Side-chain swaps in an antibody Fv against a bacterial toxin domain

The starting design is an antibody Fv that sits against a mostly helical face of a bacterial toxin 50 domain-containing protein. All structures and changes in binding described here are predictions, not measurements.

Target: MDRKGGETVVGHALQKHAGRNPDIWGKVKGGPDQINQMALKHLQEILDAPGEFHRVKNPRGIEFLEKKLSDGRGVRLNLDGTFKGFIDQ

Starting design, numbered sequentially along each chain: VH: QVQLQESGGGLVNLGGSMTLSCVASGFFFQYSPMSWVRQTPEKTLELVAAIYPYNNDTYYPDTLKGRVTISRDNAKKTLYLQMSSLNFEDTALYYCARIRLSLESLSYWGQGTTVTVSS VL: DIELTQSPPSLPVSLGDQVSISCRSSQSLLDSDGELLLHWYLQKPGQSPKLVIYKGSNRASGVPDRFSGSGSGTDFTLKISRVAAEDLGLYFCSQSLQLPFTFGSGTKLEIK

Structure prediction before any mutation:
């Protein structure tokens, strides 16, 4: 669990990605609790959506699981299922 | 396939205590808000408790505060409900239910475990 | 707590009938984003409740299009255009605008 001024790891990731790609993620507003809730909603939606996770490898050879939706939202997980980050097109 | 399996119900004496369990599979349990809902013999549905994944924020109705506790074990994918000072009005079928944030509703319910309070 | 009043408490039908179930809320269920936070569940005999309609009018996954929900603020309706045997059971409305989530008293849809 990561807390940076009350933001979770997922909340922080959403704020970053929505800042760059608001057309994909929407604009985030509010304090840390609202941002965390919005981020959890996105994460849960991506996890529940139809489609498969795919193994991917970064340039250093570390493996992850990725799932991307047709709306441009996606998620990267560590192999143990923990959240690594959001991804977008 | 989402599955929720409750256990731990049964007969309990007035004033007693018990703990219910709910084992989950088929979804990312650690990122899912969860709840307990009970159904009385009259078929009335009541929220008993809810727990949210970050910071483990919990909610209890005012009438139950102080004698119920919801908790979760993400490694075991298990939700718990501890109840104490049980009275006859606690006799019910207790469901574990998943809160779907995109639907803002309780989208999946287990089969329930029955608690019967007797004297 | 938000009170939900369901009617009728019992609804005897023949298969193929069109039916409506009503739910009235003690206060508006419209949230700040314009979503109606009223949901409908079906509990078939011997089974747990299952989501049928969420946010006023959206069918849950796998729910046939003979189910429709409508409503405004405080008054909500679930309609079933051609009742099938698998539609029989106990229907509940529920709100998620505020904690605690609350439920209507139920409407039993049964063969007359």
């Amino acid at each position: 669990m990561d807390r940076k001024g009350g933001e979770t790891v997922v909340g922080h990731a959403l704020q970053k990605h929505a800042g760059r790609n608001p057309d994909i993620w929407g604009k985030v507003k509010g304090g840390p609790d609202q941002i965390n809730q919005m981020a959890l909603k996105h994460l849960q939606e991506i996890l529940d959506a139809p489609g498969e996770f795919h193994r991917v490898k970064n340039p250093r050879g570390i493996e992850f699981l990725e799932k991307k939706l047709s709306d441009g939202r996606g998620v990267r997980l560590n192999l143990d299922g923990t959240f690594k980050g959001f991804i977008d097109q | 396939q989402v599955q929720l399996q409750e256990s731990g119900g049964g007969l309990v004496n007035l004033g007693g205590s018990m703990t219910l369990s709910c084992v989950a599979s088929g979804f990312f349990f650690q990122y899912s808000p969860m709840s307990w809902v009970r159904q009385t013999p009259e078929k009335t549905l009541e929220l008993v408790a809810a727990i949210y994944p970050y910071n483990n924020d919990t909610y209890y109705p005012d009438t139950l505060k102080g004698r119920v506790t919801i908790s979760r074990d993400n490694a075991k994918k298990t939700l718990y409900l501890q109840m104490s000072s049980l009275n006859f009005e606690d006799t019910a079928l207790y469901y574990c239910a998943r809160i779907r944030l995109s639907l803002e509703s309780l989208s999946y319910w287990g089969q329930g475990t029955t608690v019967t309070v007797s004297s | 707590d938000i009170e939900l009043t369901q009617s009728p408490p019992s609804l005897p039908v023949s298969l193929g009938d069109q039916v409506s179930i009503s739910c009235r809320s003690s206060q508006s269920l419209l949230d700040s984003d314009g979503e109606l936070l009223l949901h409908w569940y079906l509990q078939k005999p011997g089974q747990s409740p299952k989501l049928v309609i969420y946010k006023g009018s959206n069918r849950a996954s796998g729910v046939p299009d003979r189910f429709s929900g409508s409503g405004s603020g405080t008054d909500f309706t679930l309609k079933i255009s051609r009742v099938a045997a698998e539609d029989l059971g106990l229907y509940f409305c529920s709100q998620s605008l505020q904690l605690p989530f609350t439920f209507g008293s139920g409407t039993k849809l049964e063969i007359k």

In heavy-chain CDR-H1, F28 rests on the target's L47, F53 and L77, and Y31 on its L43 and F83. Heavy-chain P53 and Y54, in CDR-H2, cover target L40. CDR-H3 runs along the same helix, hydrogen bonding to target Q44 through its backbone, while heavy-chain R98 and R100 form salt bridges with target D48. Light-chain K55 lies near the like-charged target K41. Each trial is compared with the template, the best design so far.

Trial 1 is heavy-chain P33A+I99L, and predicted affinity decreases. P33 only grazes target L40 and Q44, and I99 bonds to Q44 through its backbone. The variant has no reliable pose. Altered loop shape is a possible cause, but neither swap can be singled out.

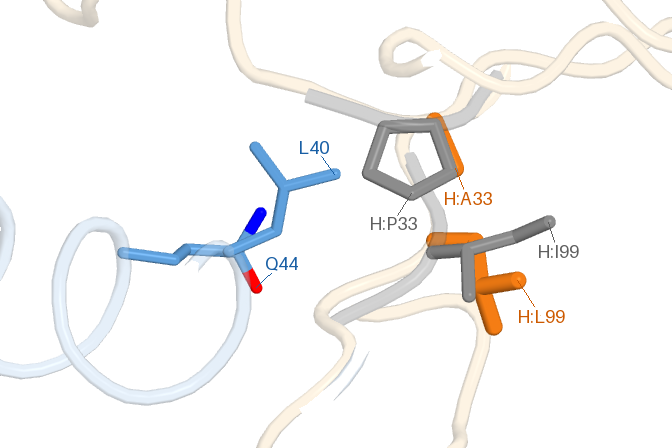
Heavy-chain P33A+I99L beside target L40 and Q44, with old side chains gray, new ones orange and target residues blue. Throughout, dashed lines are the polar contacts of just the one model drawn; only those that persist from model to model count as bonds in the text.

Trial 2, heavy-chain F28V+L101D, has a strongly negative predicted effect. F28 fills a hydrophobic patch, and L101 lies against target L40 and K41. No dependable pose remains. Valine probably covers too little of the patch, while aspartate puts a charge where a greasy side chain sat.

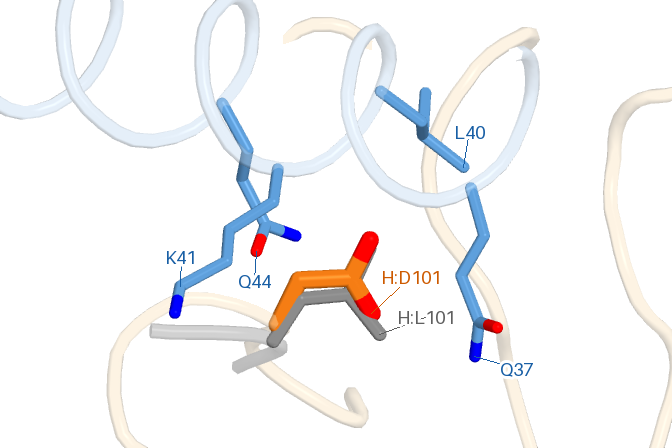
Heavy-chain L101D, overlaid on the earlier pose, with target Q37, L40, K41 and Q44.

With heavy-chain F28W alone in trial 3, predicted affinity increases. Tryptophan touches the same target residues, L47, F53 and L77, and its larger ring plausibly buries more of them. Elsewhere, heavy-chain Y54 gains contact with target M1, and heavy-chain S32 loses a hydrogen bond to target Q44. This becomes the template.

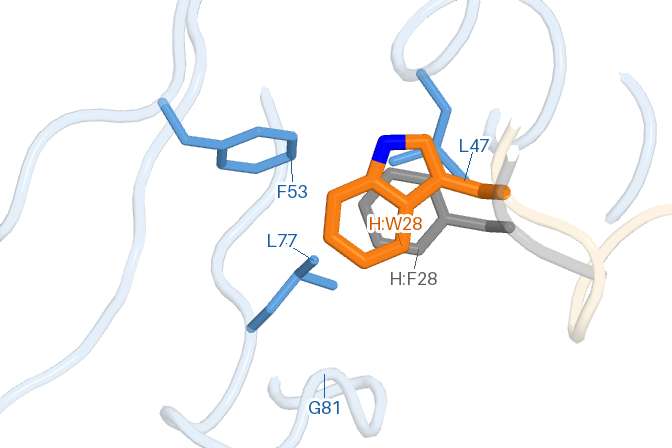
Heavy-chain F28W among target L47, F53, L77 and G81.

In trial 4, heavy-chain W28P+Y54S, predicted affinity decreases sharply. Two aromatic rings go at once: W28 from its patch, and Y54 from target M1, T8 and L40. The complex cannot be placed with confidence, and the much smaller replacements likely leave those surfaces uncovered.

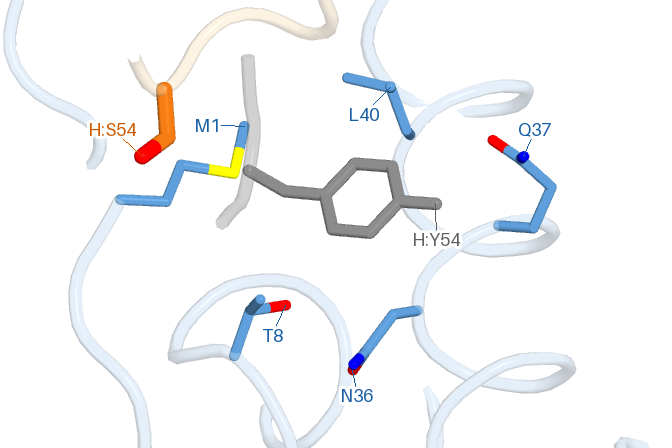
Heavy-chain Y54S, overlaid on the earlier pose, with target M1, T8, N36, Q37 and L40.

Trial 5 tests heavy-chain N56D, and the predicted effect is negative. Neither residue makes lasting contact with the target from this CDR-H2 position, so the contacts do not explain the loss.

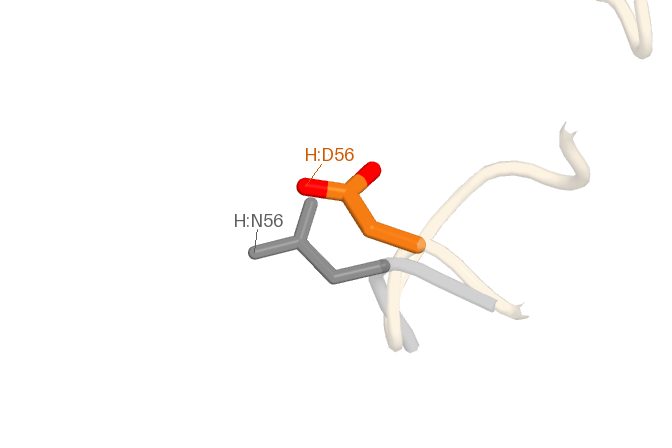
Heavy-chain N56D, with no target residue near enough to draw.

Heavy-chain R98Y+R100E, in trial 6, brings a large decrease in predicted affinity. Both arginines pair with target D48 in the template, and the variant has no trustworthy pose. Removing both positive charges and placing a glutamate near that aspartate probably turns attraction into repulsion.

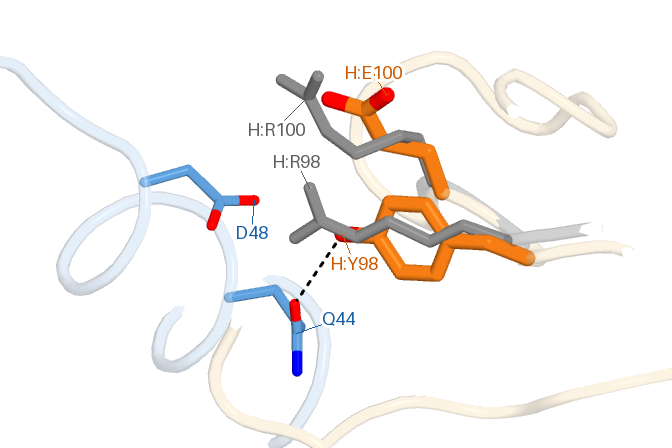
Heavy-chain R98Y+R100E with target Q44 and D48.

For trial 7, heavy-chain Q30V+I99S, the predicted effect is strongly negative. Q30 hydrogen bonds to the backbone of target G81, which valine's side chain cannot do, and serine removes hydrophobic bulk from CDR-H3. With the pose uncertain, either could be responsible.

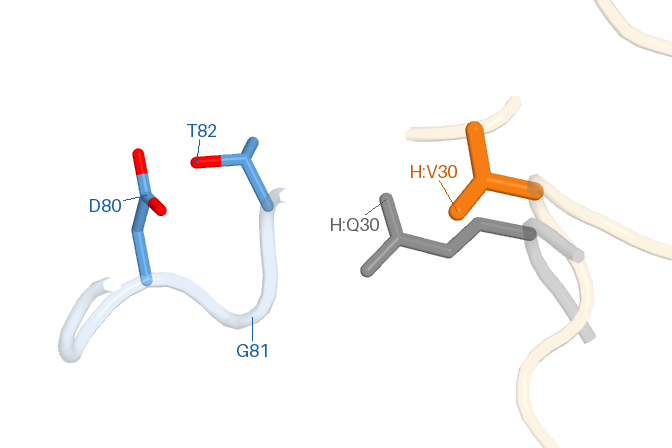
Heavy-chain Q30V beside target D80, G81 and T82.

Trial 8 makes the single swap heavy-chain L101N, and predicted affinity decreases steeply. Leucine nestles against target L40, K41 and Q44, and its backbone bonds to Q44. Asparagine is similar in size but polar, and yields no convincing pose. This suggests the site needs a nonpolar side chain to cover the target's leucine and the carbon stems of its neighbors.

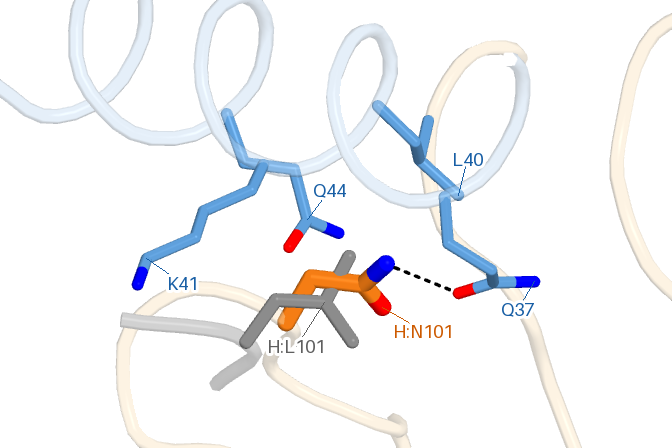
Heavy-chain L101N among target Q37, L40, K41 and Q44.

Predicted affinity decreases with trial 9, heavy-chain R100P+S102F. R100 pairs with target D48 and S102 sits against target E45, but the variant's placement is unclear. Proline may distort the loop, or phenylalanine may crowd the helix.

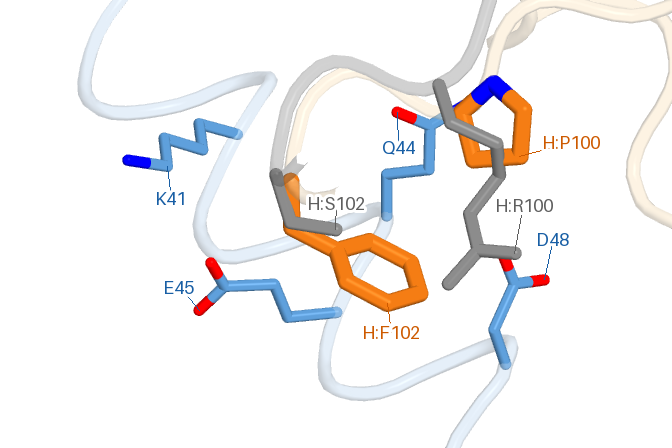
Heavy-chain R100P+S102F with target K41, Q44, E45 and D48.

Trial 10 is heavy-chain Q30M+Y31W+R100T, and predicted affinity increases greatly. M30 trades the hydrogen bond to target G81 for packing against G81 and T82. W31 keeps the tyrosine's contacts with target L43, L47 and F83 and adds V10 and T82; it still bonds to the backbone of G81, though no longer to that of F83. T100 gives up its salt bridge and only brushes target Q44, which heavy-chain R98 now leans on.

Broader hydrophobic coverage by CDR-H1 is a reasonable explanation, though no swap is isolated. Evidently the hydrogen bond at heavy-chain 30 and the salt bridge at 100 are dispensable in this combination. All three swaps enter the template.

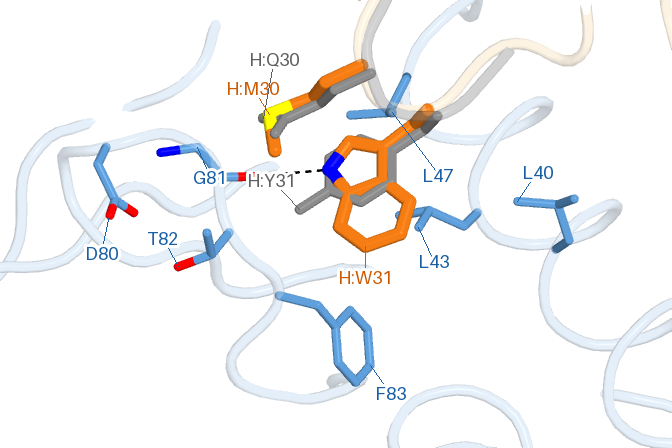
Heavy-chain Q30M+Y31W with target L40, L43, L47, D80, G81, T82 and F83.

In trial 11, heavy-chain I99M + light-chain D31N, the predicted effect is positive. M99 keeps the backbone bond to target Q44, and light-chain position 31, in CDR-L1, has no persistent target contact before or after. The contacts leave the gain unexplained. Both swaps join the template.

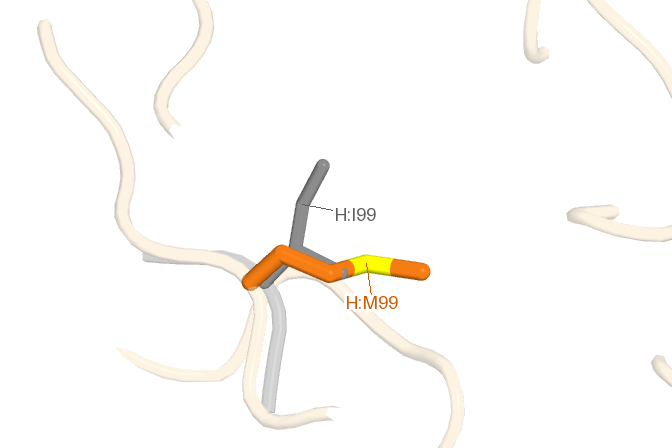
Heavy-chain I99M, with no target residue close enough to show.

Trial 12 combines heavy-chain W28Q+L101S+S102K, and predicted affinity decreases drastically. Polar side chains replace the tryptophan on target L47, F53 and L77 and the leucine on target L40, and no clear pose emerges. Lysine might in principle pair with target E45, but any benefit is presumably swamped by the lost packing.

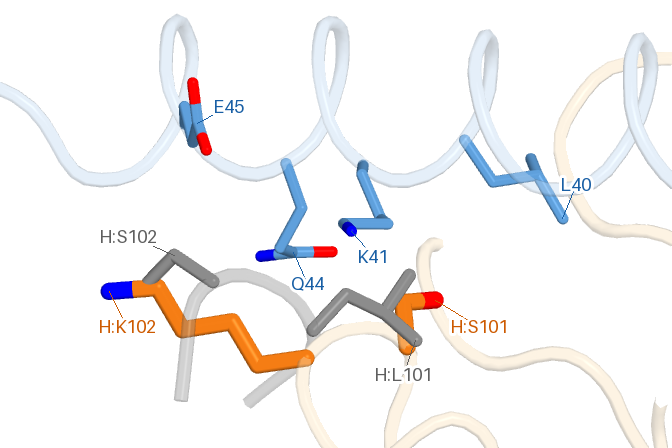
Heavy-chain L101S+S102K with target L40, K41, Q44 and E45.

Heavy-chain P33Y is trial 13, and its predicted effect is negative. Proline's light touch on target L40 and Q44 disappears, and tyrosine finds no stable contact of its own. Heavy-chain Y54 also loses contact with target V10, while light-chain K55 is no longer close to target K41. Together with trial 1, this hints that proline helps shape CDR-H1.

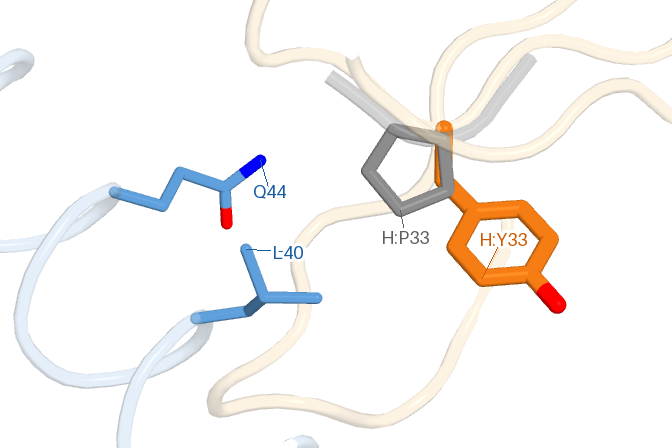
Heavy-chain P33Y near target L40 and Q44.

With trial 14, heavy-chain Y52D+N55G, predicted affinity increases. D52 just reaches target M1, where tyrosine had no regular contact. G55 loses the asparagine's packing on M1, and heavy-chain Y54 loses target V10. These contacts do not account for the gain, though glycine may ease the CDR-H2 turn and aspartate may suit the nearby target R3. The pair is carried into the template.

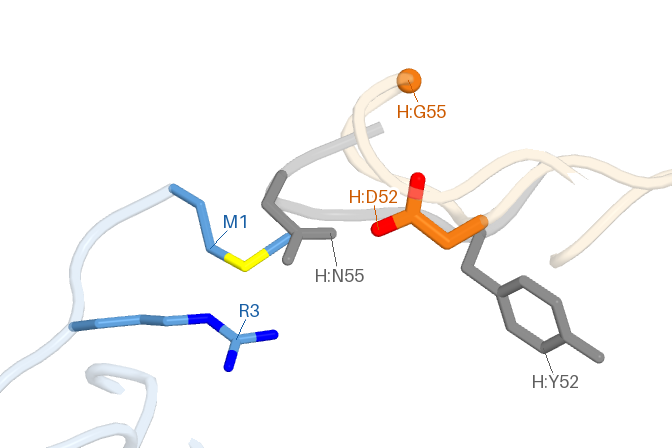
Heavy-chain Y52D+N55G near target M1 and R3.

Trial 15, heavy-chain N56W+R98Q, produces a large decrease in predicted affinity. N56 hardly meets target M1, whereas W56 lies against target D2 and R3. Q98 loses the salt bridge to target D48 and retains only a glancing contact with Q44. Losing the remaining bridge to D48 is the likelier cause, although position 56 also fared poorly with aspartate and may contribute.

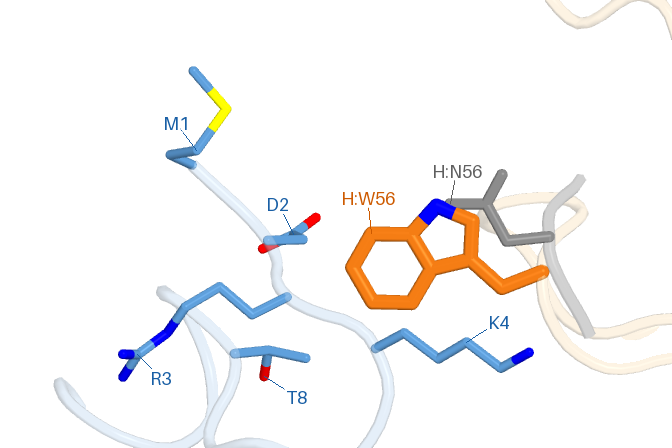
Heavy-chain N56W with target M1, D2, R3, K4 and T8.

The best design overall is the template from trial 14: VH: QVQLQESGGGLVNLGGSMTLSCVASGFWFMWSPMSWVRQTPEKTLELVAAIDPYGNDTYYPDTLKGRVTISRDNAKKTLYLQMSSLNFEDTALYYCARMTLSLESLSYWGQGTTVTVSS VL: DIELTQSPPSLPVSLGDQVSISCRSSQSLLNSDGELLLHWYLQKPGQSPKLVIYKGSNRASGVPDRFSGSGSGTDFTLKISRVAAEDLGLYFCSQSLQLPFTFGSGTKLEIK

It carries heavy-chain F28W+Q30M+Y31W+Y52D+N55G+I99M+R100T and light-chain D31N. Its predicted affinity is far above that of the start, and its interface is modelled with confidence. That interface includes a salt bridge from heavy-chain D57 to target R3, while light-chain K55 still sits near target K41.

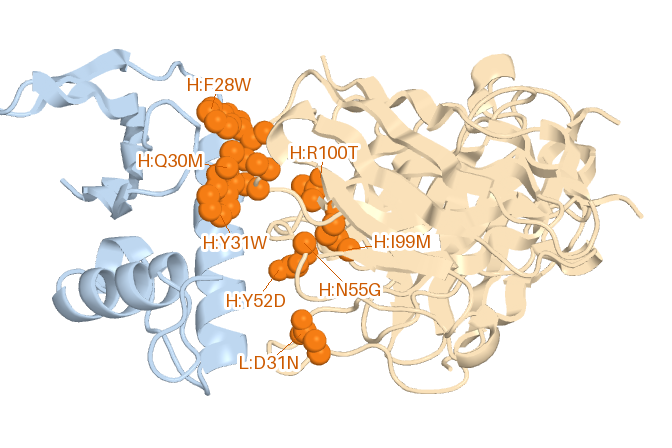
The whole final complex, with the target pale blue, the binder pale orange and side chains that differ from the start as orange spheres.

For this target, the predictions favor broad hydrophobic coverage by the heavy chain. Position 28 wants a large aromatic, with tryptophan the best tried, on target L47, F53 and L77. Tryptophan at 31, over target V10, L43, L47 and F83, and methionine at 30, against target G81 and T82, do well as part of a combination. Heavy-chain 101 wants a nonpolar side chain such as leucine on target L40 and K41. The predictions also favor keeping heavy-chain R98 paired with target D48 and the CDR-H3 backbone bonded to target Q44, while heavy-chain 100 can do without a charge.

They argue against small or polar residues at heavy-chain 28, polar ones at 101, and leaving target D48 without a positive partner. Heavy-chain P33 and N56 are best left alone despite their scant contacts.